# A nanobody against a Ferrimicrobium NUDIX protein

Our target is a NUDIX domain-containing protein from Ferrimicrobium.

Target sequence: MPGIVATSSRPETLQMAVSAIVIWRNQLLLVRRSPPIPEQWAPPGGKVNPGEHLLMALRRETREEIGVALNPVRFVAELELHMRAKRYVLVAFLCDIMLEPERLNAATDALETRWLSLENARRLPLAPGVHDVLDRLTLR

Starting nanobody, numbered sequentially along the chain: QVQLVESGGGLVQVGGSLRLSCVVSGSISNIYLVGWYRQAPGKRREMVADITLRSVTNYAGSVKGRFTISRDNAKKTSYLQMNNVKPEDTGVYYCRLLDEGDYWGQGTQVTVSS

A model of the two together, with the target as the first chain:
Amino acid sequence: MPGIVATSSRPETLQMAVSAIVIWRNQLLLVRRSPPIPEQWAPPGGKVNPGEHLLMALRRETREEIGVALNPVRFVAELELHMRAKRYVLVAFLCDIMLEPERLNAATDALETRWLSLENARRLPLAPGVHDVLDRLTLR
Amino acid sequence: QVQLVESGGGLVQVGGSLRLSCVVSGSISNIYLVGWYRQAPGKRREMVADITLRSVTNYAGSVKGRFTISRDNAKKTSYLQMNNVKPEDTGVYYCRLLDEGDYWGQGTQVTVSS
């Protein structure tokens, strides 16, 4: 029941974000995030723009970050995250990659990237939610 | 073992209505994203509408306001209600499911006649 003192019925902003899980010869592609702070690693991805389809955001973010627009082949996870007083819904997809890792790095000038085994990836400072995504990927 | 079966296609008069259904069967418990694509002769396959498990819908601009997508998770079925159809809606309509894999149906023909 709405109350007279419903100090705010305003919904908190719910931000959608997408994540591209890319595996090549048992190695996961990670991209170094520019802070604010501290250094964090995550699969390629980012926020979904207002009015943008989440799969289009996936293609746009991968094109911007690793130079190749990717398409999903499998849904991995949908997670609700709380960061800096904002609510995010992170949607992770497994994606195919057509380029060898060496050519991929040469095709982009954007972000620092690394290919790591899942075990080694877990030892990096990972962005919020990434551990949970990897758990769902490895348990399958 | 995941199978998508489209139904409801056929001949429809300009301005008329048609309802497409896509039933998902096999060893799949959830459907994250389900939707419809279409392909007219000589054209690229294009997204028409889709809907996520959270009921977030998306429509191609050419069908917005005329088509409505919905889903019944208990029946593992997606529906595309096509109203006020136009000749440019003619084509083969494909159901697409993205979850533990990316699956496509065989397609159902929709032909809009004057």

Every structure and outcome here is a computer's prediction, not a laboratory measurement.

## CDR2, CDR3 and the target's strands

Round 1 is R54→Y + E100→M, and the predicted effect on target engagement is a large drop from the starting design, our running best. The binder's R54, in CDR2, formed a salt bridge with target E78, while E100, in CDR3, only grazed the target. Tyrosine cannot supply that charge, but with no reliable pose for the variant, we cannot blame either swap.

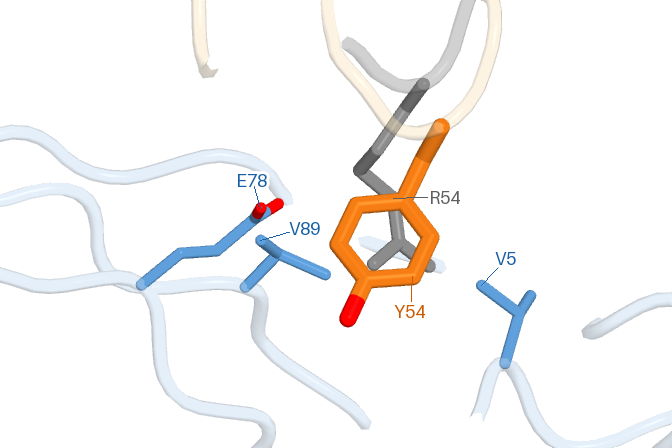
R54→Y near target V5, E78 and V89, with the old side chain gray, the new one orange and target residues blue. Each close-up shows one of several predicted models, with close polar atoms joined by dashes; the discussion ignores those that don't recur across predictions.

Carrying D99→F + G101→M, the round 2 binder is predicted to attach far less firmly. Its D99 made a backbone-to-backbone hydrogen bond with target F75, and G101 lightly brushed target V73 and R74. Two bulky side chains may crowd this stretch, though the variant gives no dependable structure to check.

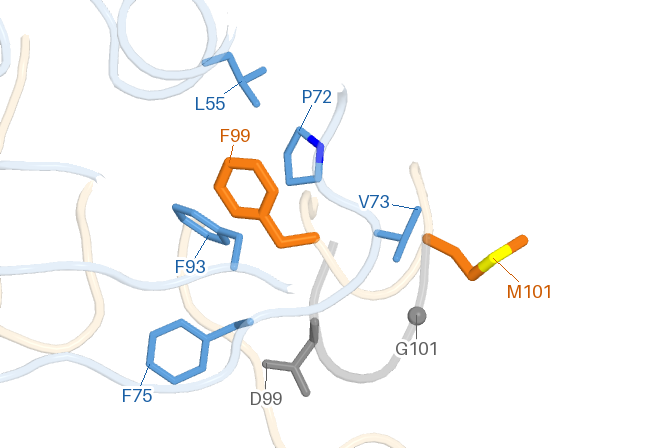
D99→F + G101→M near target L55, P72, V73, F75 and F93.

Round 3 tries D99→A, and predicted binding improves greatly. Alanine keeps the backbone bond to target F75, and the binder's N30 now packs against F75 too. That bond needs no particular side chain, so perhaps a small, neutral one spares the cost of bringing a charge against the target. This becomes the running best.

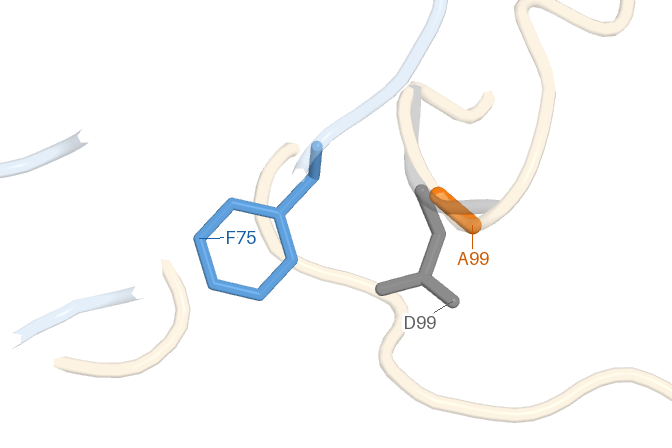
D99→A beside target F75.

For round 4's D50→N + R54→L + L98→I variant, we'd expect much weaker binding than the running best's. The binder's D50 hydrogen-bonded to target H53, R54 paired with target E78 and E80, and L98 rested against target P72, R74 and F93. Three contact points change together and no trustworthy pose emerges, so the cause stays open.

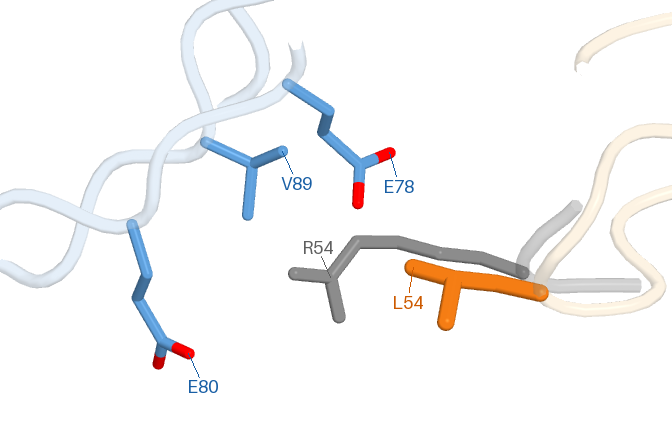
R54→L laid onto the earlier pose, near target E78, E80 and V89.

Provided round 5's V56→W + N58→F is present, the binder's predicted hold tightens. In CDR2, V56 had no steady contact, whereas tryptophan reaches target R10, P11, L14, M16 and V89. Phenylalanine keeps N58's contact with target H53 and adds target S8 and L54, while the binder's T57 gains hydrogen bonds to target S9. Covering more nonpolar surface plausibly helps, though we can't divide the credit. Both swaps carry forward.

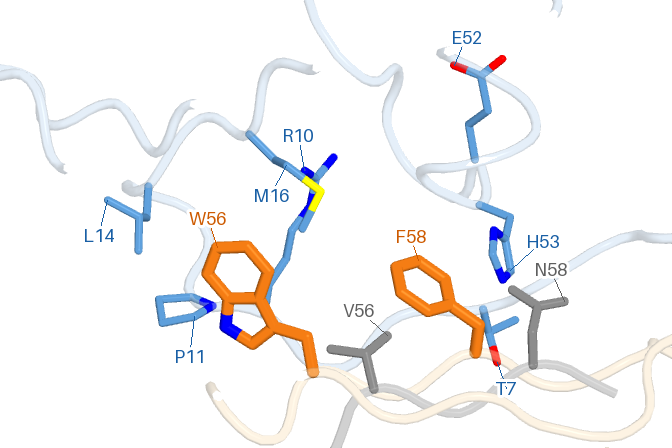
V56→W + N58→F among target T7, R10, P11, L14, M16, E52 and H53.

## CDR1 and its neighbors over the hydrophobic patch

Round 6 brings Y32→L + E100→L + G101→A, and predicted engagement falls far below the running best. The binder's Y32, in CDR1, lay against target F75, V91 and F93 and hydrogen-bonded to E78, while the other two residues hardly touched. Losing the ring and hydroxyl is a reasonable suspect, but there is no credible pose to confirm it.

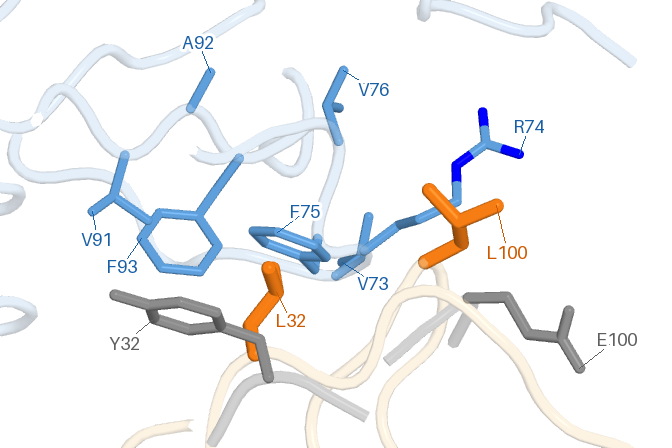
Y32→L and E100→L laid onto the earlier pose, near target V73, R74, F75, V91 and F93.

With L33→Y + R54→L + W56→I in round 7, the binder is predicted to attach more firmly. The pose shifts. Tyrosine 33 keeps leucine's contacts with target L54 and L55 and extends to F93. Isoleucine 56 gives up target R10 and P11 but holds the hydrophobic L14, M16 and V89.

Now consider binder position 54. Its salt bridges are gone, yet leucine still packs against target E78 and V89, and its backbone hydrogen-bonds to E78. The binder's T52 and L53 also gain bonds to E78, while Y32 lets go of it and N30 leaves target F75. So the acid finds neutral partners, and arginine is dispensable in this setting. All three swaps enter the running best, with the credit shared.

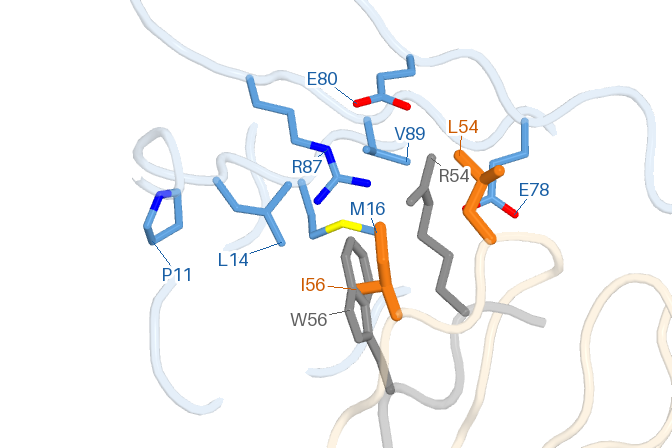
W56→I and R54→L near target P11, L14, M16, E78, E80, R87 and V89.

Round 8 tests Y33→F + L53→A, and predicted binding stays about level. Phenylalanine touches the same target L54, L55 and F93, suggesting that the ring matters more than the hydroxyl. Alanine keeps the backbone bond to target E78 and packs against it and F75. Elsewhere, contacts are both gained and lost, and we keep the running best.

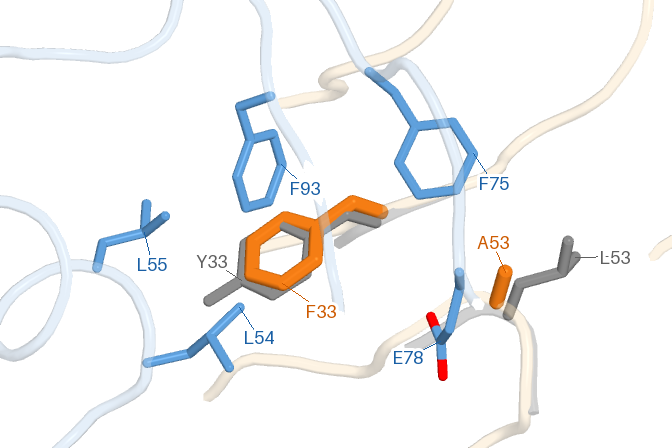
Y33→F + L53→A near target L54, L55, F75, E78 and F93.

## The CDR3 turn

For round 9's E100→P variant, we'd expect far weaker binding. Both residues merely skim target R74, so local contacts explain little. Farther away, the binder's I56 loses target L14, and L98 loses target L55. Proline may constrain the loop awkwardly, or the negative charge near R74 may be missed.

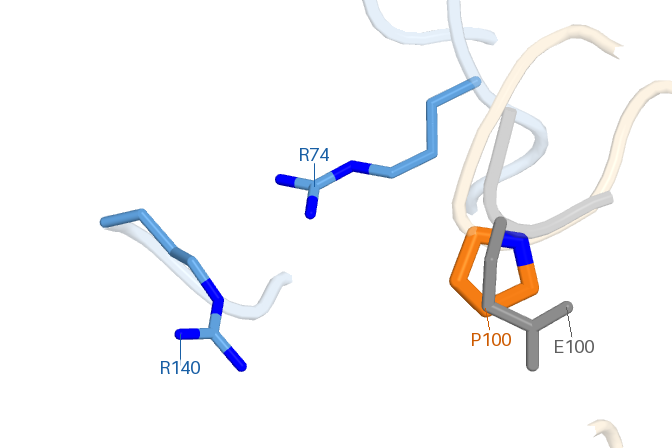
E100→P near target R74 and R140.

## Between target E78 and the helix

Given round 10's T52→F + L53→I + L98→I, the predicted hold loosens sharply. The binder's T52 and L53 both hydrogen-bonded to target E78, and L98 sat against target L55, P72, V73 and F93. Phenylalanine has no hydroxyl for E78, and isoleucine branches closer to the backbone than leucine. Either could matter, but no convincing pose is found.

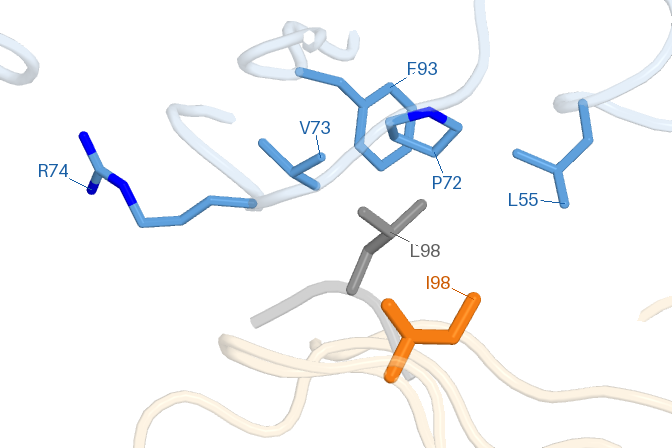
L98→I near target L55, P72, V73, R74 and F93.

Round 11 combines Y33→M + T52→K + L53→N, and predicted engagement is greatly reduced. In a shifted pose, methionine keeps only target L55. Lysine, despite its charge, packs against target L54 instead of pairing with E78. Asparagine does bond to E78, but the binder's own L54 loses both E78 and V89. The arrangement around that acid seems to come apart.

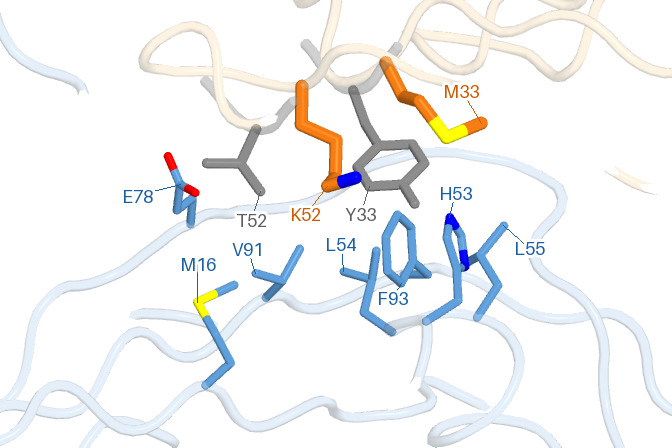
Y33→M and T52→K near target M16, H53, L54, L55, E78, V91 and F93.

Carrying Y33→M alone, the round 12 binder should attach less firmly, by prediction. Methionine reaches target L54 and F93 but misses L55, and the binder's L54 loses target V89, with mixed changes elsewhere. A flexible chain probably fills this patch less well than a flat ring. The decline is smaller than in round 11, so the other swaps there likely added to the loss.

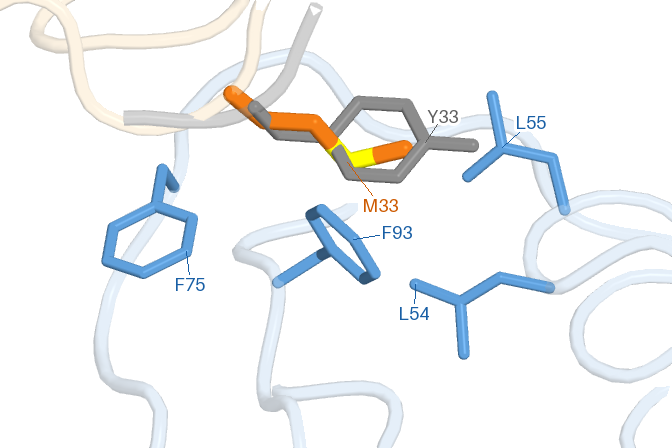
Y33→M near target L54, L55, F75 and F93.

In round 13, with D50→I, predicted binding deteriorates badly. The binder's D50 was only just touching target H53 and L54. Isoleucine instead meets target F75, in a different pose altogether. The old contacts don't explain so large an effect; perhaps aspartate helps shape the binder's surface.

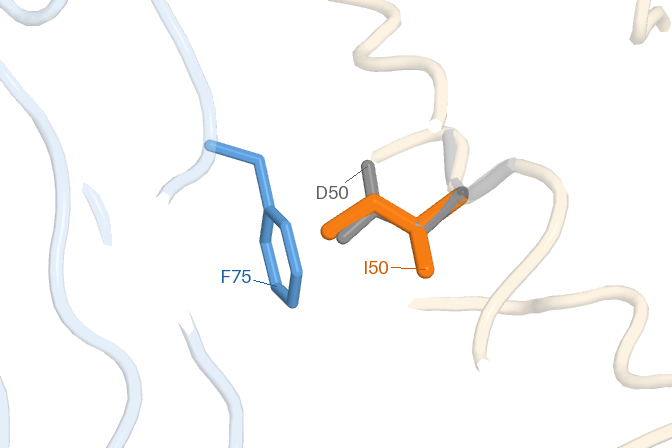
D50→I near target F75, with the old binder laid onto the new pose.

## Backbone bonds and the flanks of the site

For round 14's L54→I + D102→E variant, we'd expect much weaker binding than the running best's. The binder's L54 bonded through its backbone to target E78 and touched V89, and D102 paired backbones with target V73. Both swaps look conservative, yet no reliable pose results. Altered branching or length may disturb those backbone positions.

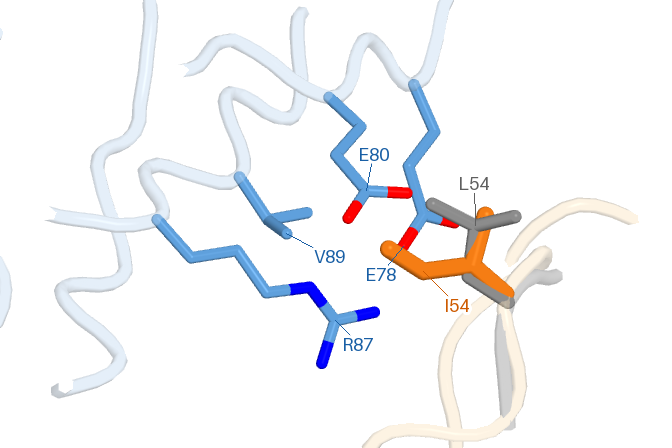
L54→I laid onto the earlier pose, near target E78, E80, R87 and V89.

With round 15's F58→E + R96→I + D102→G, the predicted hold slackens greatly. The binder's F58 lay along the target's G51, E52 and H53 loop, R96 scarcely met the target, and D102 held target V73. Glutamate would put like charges together at target E52, and glycine could loosen CDR3. Lacking a dependable structure, both remain guesses.

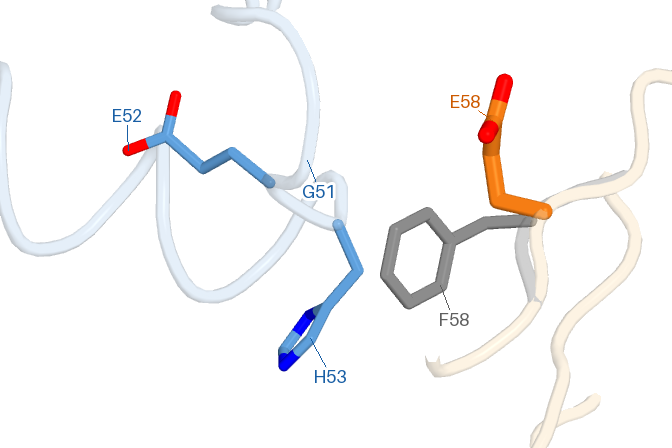
F58→E laid onto the earlier pose, near target G51, E52 and H53.

Round 16 makes the single swap T52→R, and predicted engagement drops steeply, with no believable pose. Threonine packed against target E78 and hydrogen-bonded to it. Arginine could in principle form a salt bridge, but is much longer. Together with the phenylalanine and lysine variants, this suggests a space suited to a short polar side chain.

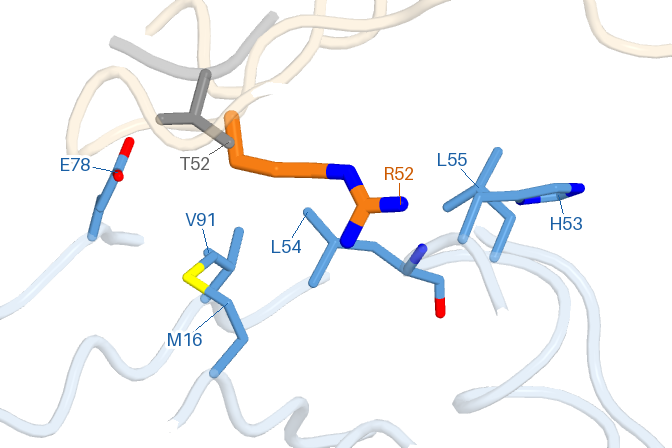
T52→R laid onto the earlier pose, near target M16, H53, L54, L55, E78 and V91.

Carrying Y33→I + F58→N + L98→I, the round 17 binder is predicted to attach far less firmly, and its placement is uncertain. It gives up the ring against target L54, L55 and F93 and the ring along the target's H53 loop, and reshapes the side chain beside target P72. L98→I has now appeared in three steep declines, but never alone, so its share is unknown.

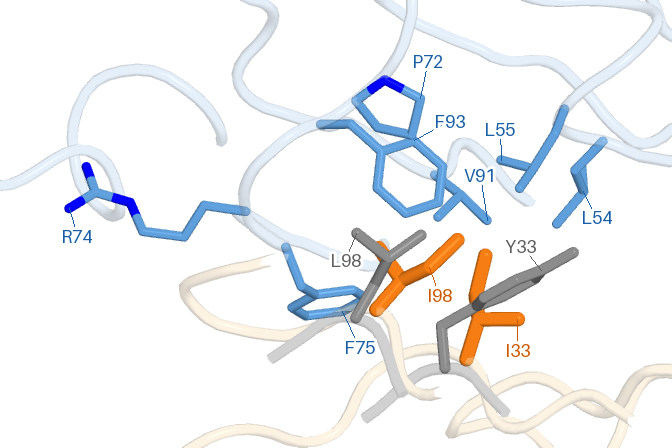
L98→I and Y33→I laid onto the earlier pose, near target L54, L55, P72, R74, F75, V91 and F93.

## What this target wants

The overall best is the round 7 design, carrying L33→Y + R54→L + V56→I + N58→F + D99→A relative to the start. Its interface is modelled with confidence, and it is predicted to bind far better than the starting nanobody.

Final sequence: QVQLVESGGGLVQVGGSLRLSCVVSGSISNIYYVGWYRQAPGKRREMVADITLLSITFYAGSVKGRFTISRDNAKKTSYLQMNNVKPEDTGVYYCRLLAEGDYWGQGTQVTVSS

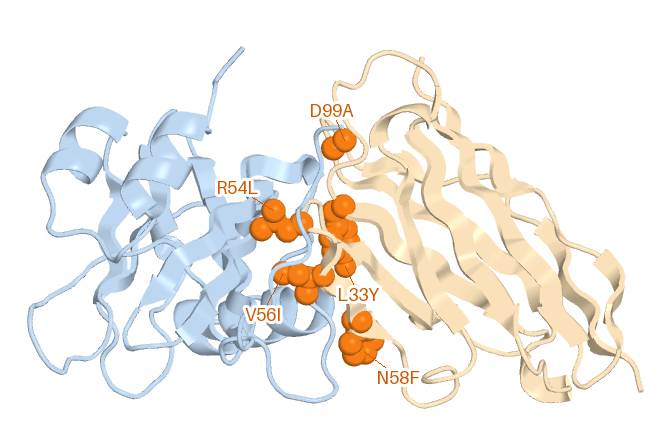
The final complex, with the target pale blue, the binder pale orange and the side chains that differ from the start as orange spheres.

The predictions favor hydrophobic coverage held in place by hydrogen bonds. On the binder, that means an aromatic ring at 33 and leucine at 98 against target L55 and F93, with Y32 on target F75. It means nonpolar side chains at 54 and 56 around target V89, and phenylalanine at 58 beside target H53, which framework M47 also touches.

For the polar contacts, they favor a short T52 and the backbones of binder residues 53 and 54 meeting target E78, with no salt bridge required. In CDR3, a small A99 and the original D102 pair backbones with target F75 and V73.

They disfavor long or bulky side chains at binder position 52, methionine at 33, isoleucine at 50 and proline at 100. Those last two remind us that a residue can matter to predicted binding while hardly touching the target.